Interviewer: An arginine, long and positively charged, stands out amid the strands that form this site on GrlR, a negative regulator of type III secretion from an unclassified Bosea. Our binder is a nanobody, numbered sequentially along the chain, as is the target.

The target sequence is: MSVQAGTYRASFMTPLGAGTGVIVIQEGKARGGDSAMMYVGTYEEDDSSISAILTVTRHSNTPGIQSVFGVDNITAQFRGQVNGSLIELRGSSPQAPGIEMRATLTRLAD

The starting nanobody is: QVQLVEYGGGSVQAGGYLRLSCVASGSNLDILFMGWYRQAPGKERELVASILRRGTTIYADSVKGRFTISRDNAKNTVYLQMNSLKPEDTAVYYCAADDKYDDFRWYWGQGTQVTVSS

How should I read your answers?

Designer: Every structure and binding change here comes from computer prediction, with nothing measured at the bench. That arginine is the target's Arg79. Each mutant is built on the running best and compared with it.

Interviewer: I'm worried D103P might wreck binding. Should I be?

Designer: No, predicted binding stays about the same, so we keep the starting design. In the binder's CDR3, Asp103 forms a salt bridge with target Arg90, whereas proline rests against Arg79. Binder Leu32 gains a contact while Leu52 and Phe104 lose some, and the changes may simply cancel.

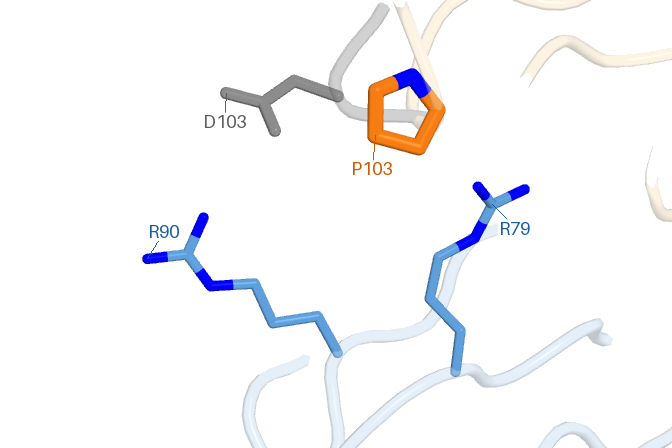
D103P near target Arg79 and Arg90, with the old side chain gray, the new one orange and target residues blue. These views use one predicted model apiece and draw its polar contacts as dashes; only those that persist from model to model count as bonds in the text.

Interviewer: Is F33R bad news for binding?

Designer: Yes, the prediction is far worse. Phe33, in the binder's CDR1, lies against target Ala52, Ile53, Gln77 and Phe78. With arginine, the model cannot place the binder reliably. A charge probably suits this largely nonpolar patch poorly.

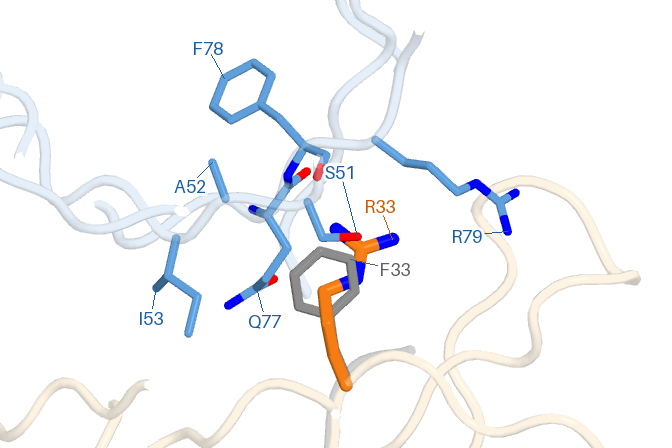
F33R with target Ala52, Ile53, Gln77 and Phe78.

Interviewer: Would you keep L52I or drop it?

Designer: Keep it; predicted binding improves greatly, making this the running best. In CDR2, isoleucine retains leucine's contacts with target Glu44, Ser51, Ala52 and Ile53, giving up Tyr43. Binder Thr57 also gains a backbone hydrogen bond to target Thr42. Isoleucine branches closer to the backbone and favors strands, which may help align CDR2 with the target.

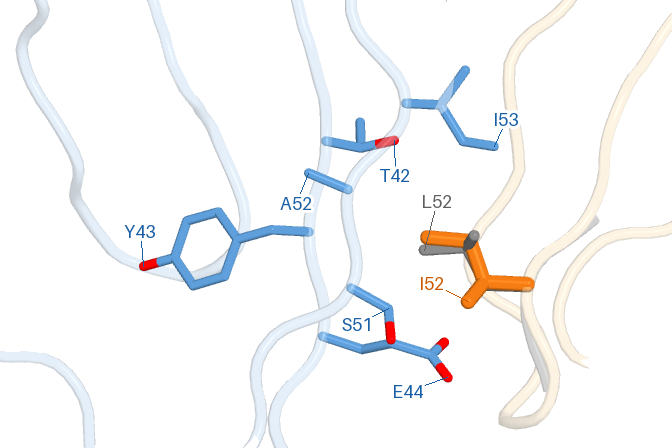
L52I with target Thr42, Glu44, Ser51, Ala52 and Ile53.

Interviewer: Should I fear for binding with D98L?

Designer: Yes, it is predicted to fall sharply, and no trustworthy complex emerges. Asp98, in the binder's CDR3, only grazes target Arg79 in the running best, so contacts alone don't explain this. It forms a salt bridge there in the starting design, however, and its charge may still matter.

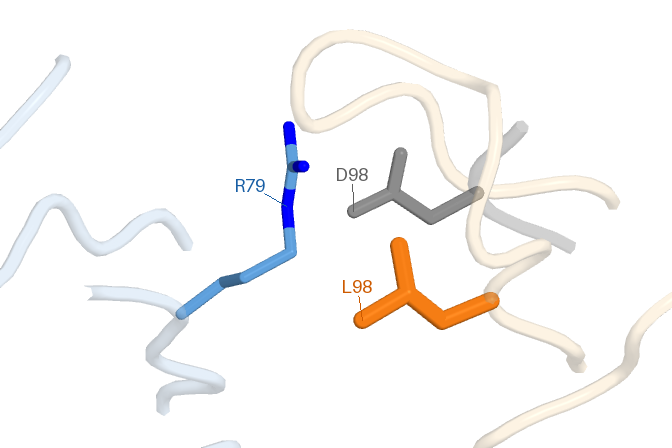
D98L beside target Arg79.

Interviewer: With Ile52 now in the binder, is D103P bad news?

Designer: No, the prediction improves, and this becomes the running best. Proline again trades the salt bridge with target Arg90 for contact with Arg79, which binder Phe104 loses. This time it adds a backbone hydrogen bond to target Ser92. A stiffer loop may help, but the benefit appears to depend on the rest of the binder.

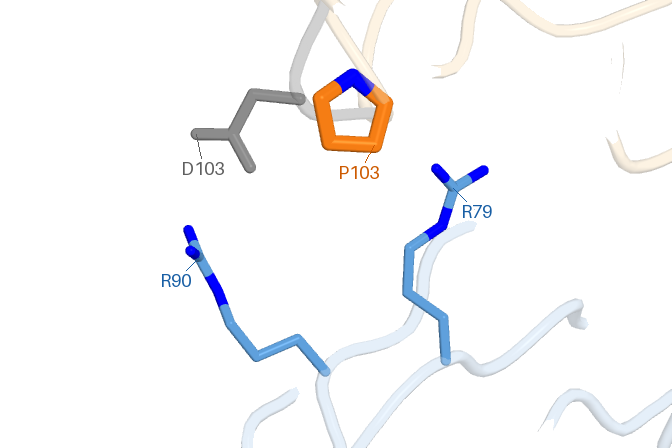
D103P with target Arg79 and Arg90.

Interviewer: Keep or drop R54K/D99N/K100E?

Designer: Keep it; modelled binding improves, and all three carry forward. In CDR2, lysine loses arginine's salt bridge to target Asp46 but preserves the hydrogen bonds to Glu44 and Glu45. In CDR3, Asp99 and Lys100 only skim target Arg79; Asn99 makes no lasting contact, while the binder's new Glu100 forms a salt bridge with it. That charge reversal is a plausible contributor, though no substitution is isolated.

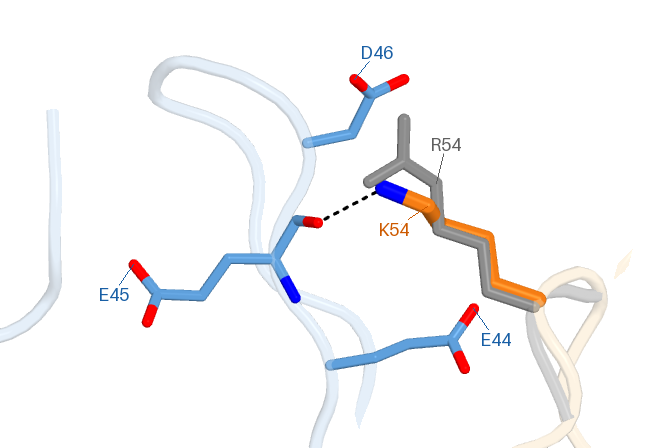
R54K with target Glu44, Glu45 and Asp46.

Interviewer: Could G55L/T57G/F104Y wreck binding?

Designer: Yes, predicted binding is much worse. Binder position 55 goes from brushing target Glu44 to a backbone hydrogen bond with it, but Gly57 loses threonine's bond to Thr42. At 104, tyrosine keeps phenylalanine's contacts with target Arg90, Ser92 and Glu100 while losing Arg79 and Gly91. Either loop could be responsible.

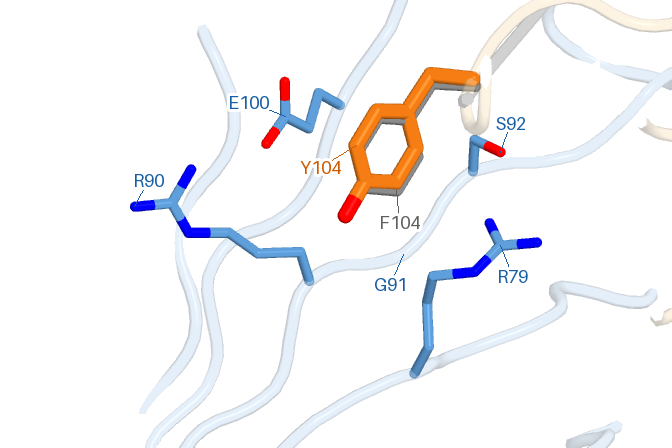
F104Y with target Arg79, Arg90, Gly91, Ser92 and Glu100.

Interviewer: May I ask whether L32Y/D98W/F104E is bad news?

Designer: It is, with a large predicted loss and no dependable arrangement of the two chains. In the running best, binder Leu32 touches target Ser51 and Arg79, Asp98 forms a salt bridge with Arg79, and Phe104 covers Arg79 and Arg90. The mutant disturbs all these partners of Arg79 at once, so I can't assign blame.

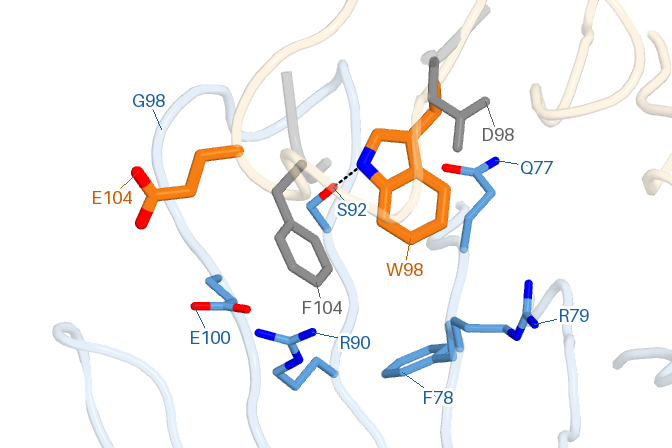
F104E and D98W with target Arg79, Arg90, Ser92 and Glu100.

Interviewer: Would you hold on to T56I?

Designer: Drop it; computed binding suffers badly. In CDR2, isoleucine preserves threonine's contacts with target Thr42, Tyr43 and Glu44, including the backbone hydrogen bond, and binder Gly55 gains its own to Glu44. What disappears is the side-chain hydrogen bond to Glu44, which suggests that threonine's hydroxyl matters.

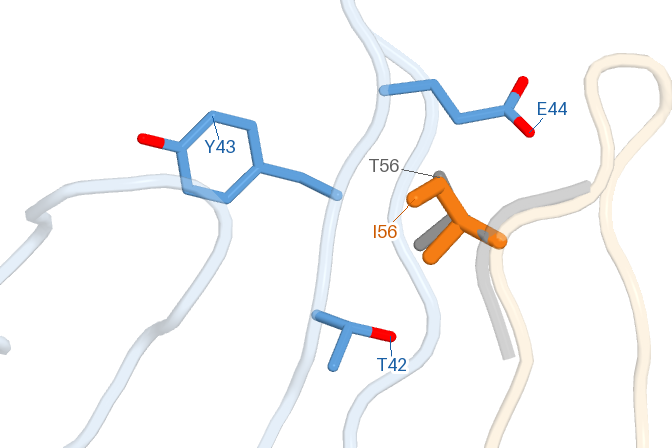
T56I with target Thr42, Tyr43 and Glu44.

Interviewer: Should L32Y on its own worry me?

Designer: Yes, binding is predicted to worsen. In CDR1, tyrosine gives up leucine's contact with target Ser51 and hydrogen-bonds to Arg79. Binder Phe33 and Glu100 gain contact with that arginine, but Asp98 loses its salt bridge and Phe33 leaves target Ala52. The new bond seems to cost more than it brings.

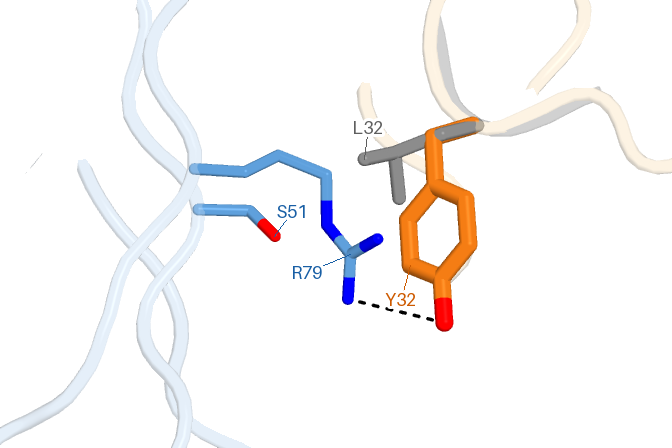
L32Y with target Ser51 and Arg79.

Interviewer: Is I52H unwelcome news for the binder?

Designer: Yes, the prediction drops steeply. Histidine still touches target Glu44 and hydrogen-bonds to Ser51, but abandons isoleucine's contacts with Ala52 and Ile53. Binder Ser50 also loses target Ile53, and Lys54 loses its backbone bond to Glu44. A polar ring apparently fits poorly here and unsettles its neighbors.

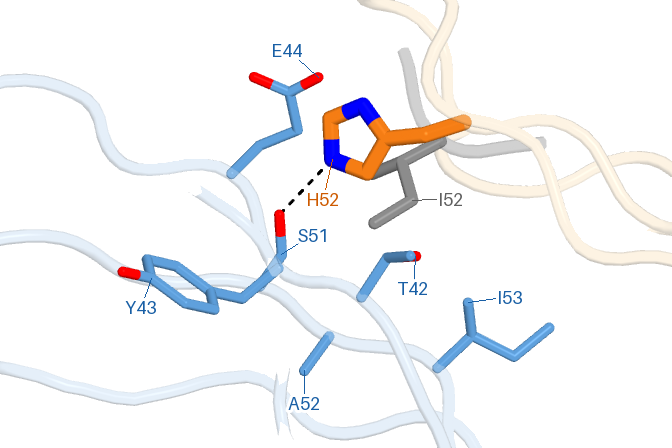
I52H with target Glu44, Ser51, Ala52 and Ile53.

Interviewer: Does I52F/T56S/P103D stay or go?

Designer: It goes; predicted binding is far poorer, and the binder's position becomes uncertain. Phenylalanine adds bulk where Ile52 meets target Ala52 and Ile53. Serine keeps Thr56's hydroxyl but lacks its methyl, and aspartate returns where Pro103 now just brushes target Arg79. Crowding at 52 is plausible but unproven.

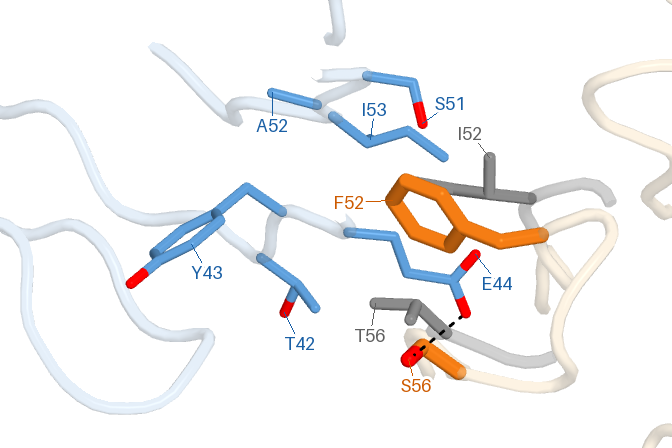
I52F and T56S with target Thr42, Glu44, Ala52 and Ile53.

Interviewer: I'm uneasy about I52N/T56S/T57A. Should I be?

Designer: Yes, expect a large loss, with no convincing complex predicted. Asparagine puts a polar group in Ile52's place against target Ala52 and Ile53, while the threonines that bond to target Glu44 and Thr42 both shrink. All three CDR2 positions lose their strand-favoring branched side chains, which may loosen the loop.

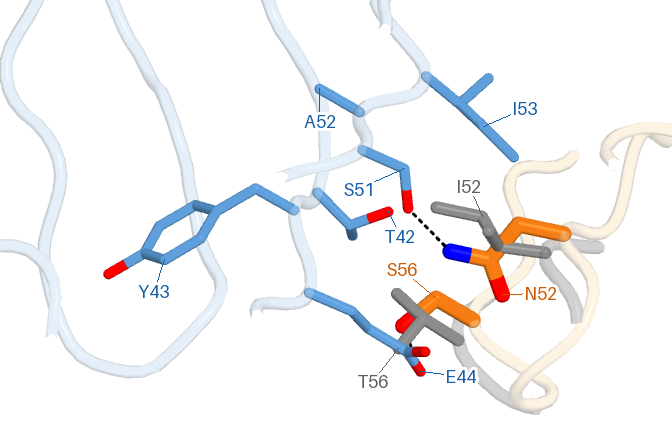
T56S and I52N with target Thr42, Glu44, Ala52 and Ile53.

Interviewer: Would T57I/E100W/P103S be bad news?

Designer: Yes, modelled binding declines. Binder Ile57 loses threonine's backbone bond to target Thr42. Trp100 replaces glutamate's salt bridge to target Arg79 with close contact and a backbone hydrogen bond, while Ser103, like proline, hardly reaches it. Binder Ala96 also loses target Pro94. The lost polar links may matter, but their effects can't be separated.

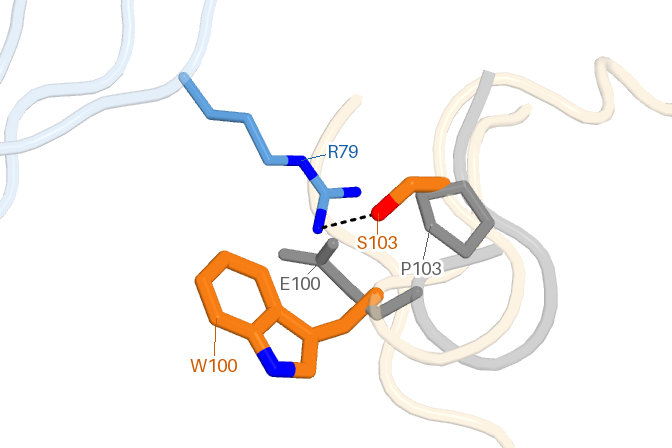
E100W and P103S beside target Arg79.

Interviewer: Would you take A96I or leave it?

Designer: Either way; predicted binding hardly shifts, so the running best stands. At the base of CDR3, alanine sits against target Pro94, whereas isoleucine only grazes it. The binder's framework Tyr37 gains a hydrogen bond to target Gln95, perhaps compensating.

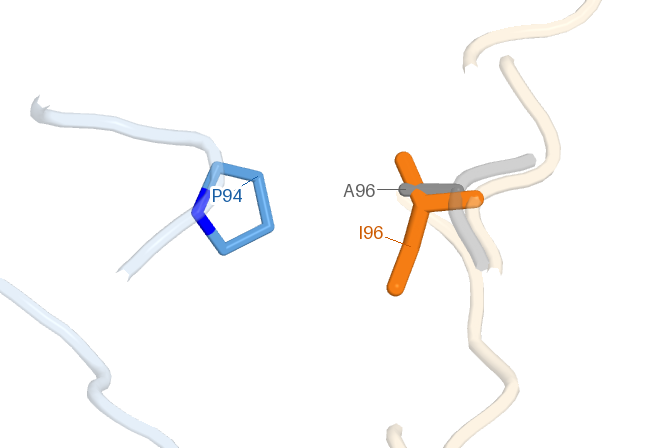
A96I beside target Pro94.

Interviewer: Might F33L wreck binding?

Designer: Yes, the prediction is much poorer and offers no reliable placement. Binder Phe33 spans target Ala52, Ile53 and Gln77. Leucine is also nonpolar, but smaller and not flat, so shape probably counts as well as greasiness.

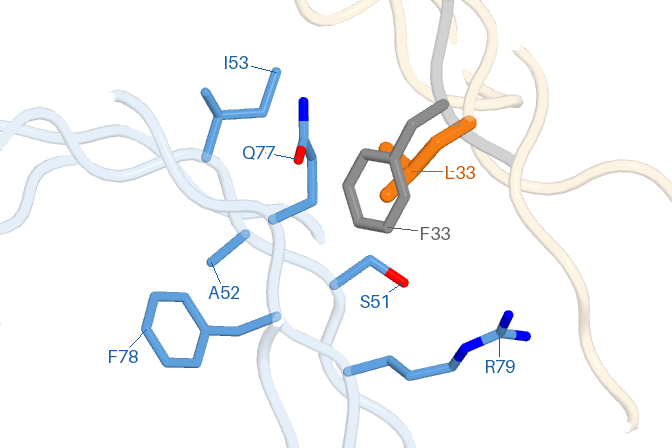
F33L with target Ala52, Ile53 and Gln77.

Interviewer: And is F33Y bad news?

Designer: Yes, predicted binding falls heavily. Tyrosine keeps phenylalanine's contacts and adds hydrogen bonds to the backbone of target Ala52 and Phe78, so the contacts don't explain the loss. Perhaps burying the hydroxyl costs more than those bonds repay.

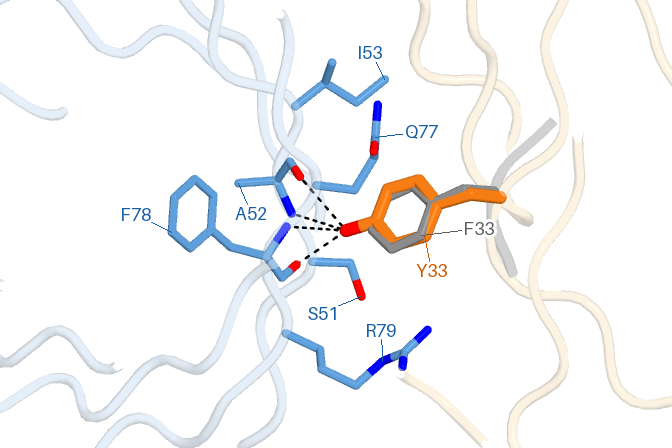
F33Y with target Ala52, Ile53, Gln77 and Phe78.

Interviewer: Would you keep S50A/I52Y/G55R?

Designer: Drop it; computed binding suffers greatly, and the model finds no settled complex. In CDR2, alanine removes the hydroxyl of Ser50, which touches target Ile53. Tyrosine enlarges neighboring Ile52, and arginine adds a long side chain where Gly55 skims target Glu44. A ring at 52 is again suspect, though it isn't isolated here.

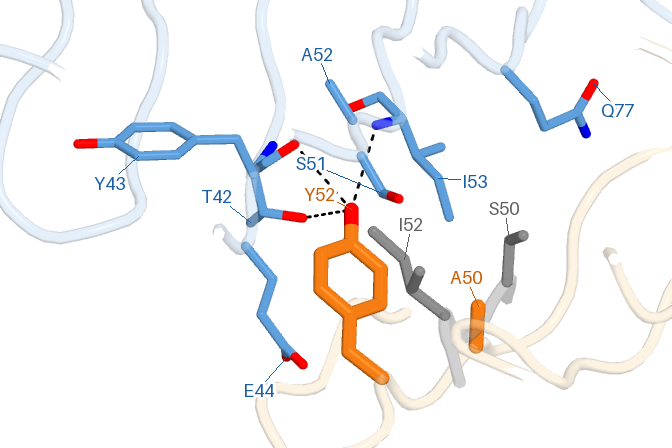
I52Y and S50A with target Glu44, Ser51, Ala52 and Ile53.

Interviewer: Which design comes out best overall?

Designer: The one carrying L52I/R54K/D99N/K100E/D103P. It is predicted to bind far better than the start, with a confidently modelled interface.

Its sequence is: QVQLVEYGGGSVQAGGYLRLSCVASGSNLDILFMGWYRQAPGKERELVASIIRKGTTIYADSVKGRFTISRDNAKNTVYLQMNSLKPEDTAVYYCAADNEYDPFRWYWGQGTQVTVSS

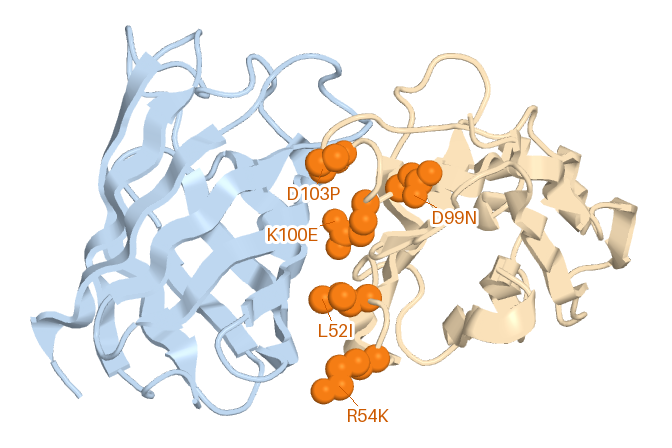
The whole final complex, with the target pale blue, the binder pale orange and side chains that differ from the start as orange spheres.

Interviewer: So what does this target want from a binder?

Designer: Over target Ala52 and Ile53, the predictions favor precisely shaped nonpolar side chains: phenylalanine at binder position 33 and isoleucine at 52. Along target Thr42 to Glu45, they favor backbone hydrogen bonds from CDR2, plus the hydroxyl of Thr56 reaching Glu44.

Around target Arg79, they favor the binder's Asp98 and, less certainly, its Glu100, with Leu32 alongside and proline at 103 once Ile52 is present. Binder Phe104, Trp106 and Trp108 lay aromatic rings along target Arg90 to Pro94, though none is tested alone.

They argue against arginine, leucine or tyrosine at binder position 33, rings or polar groups at 52, and nonpolar replacements for Thr56 or Asp98. Above all, they discourage giving up a snug fit or a salt bridge to Arg79 just to gain a hydrogen bond.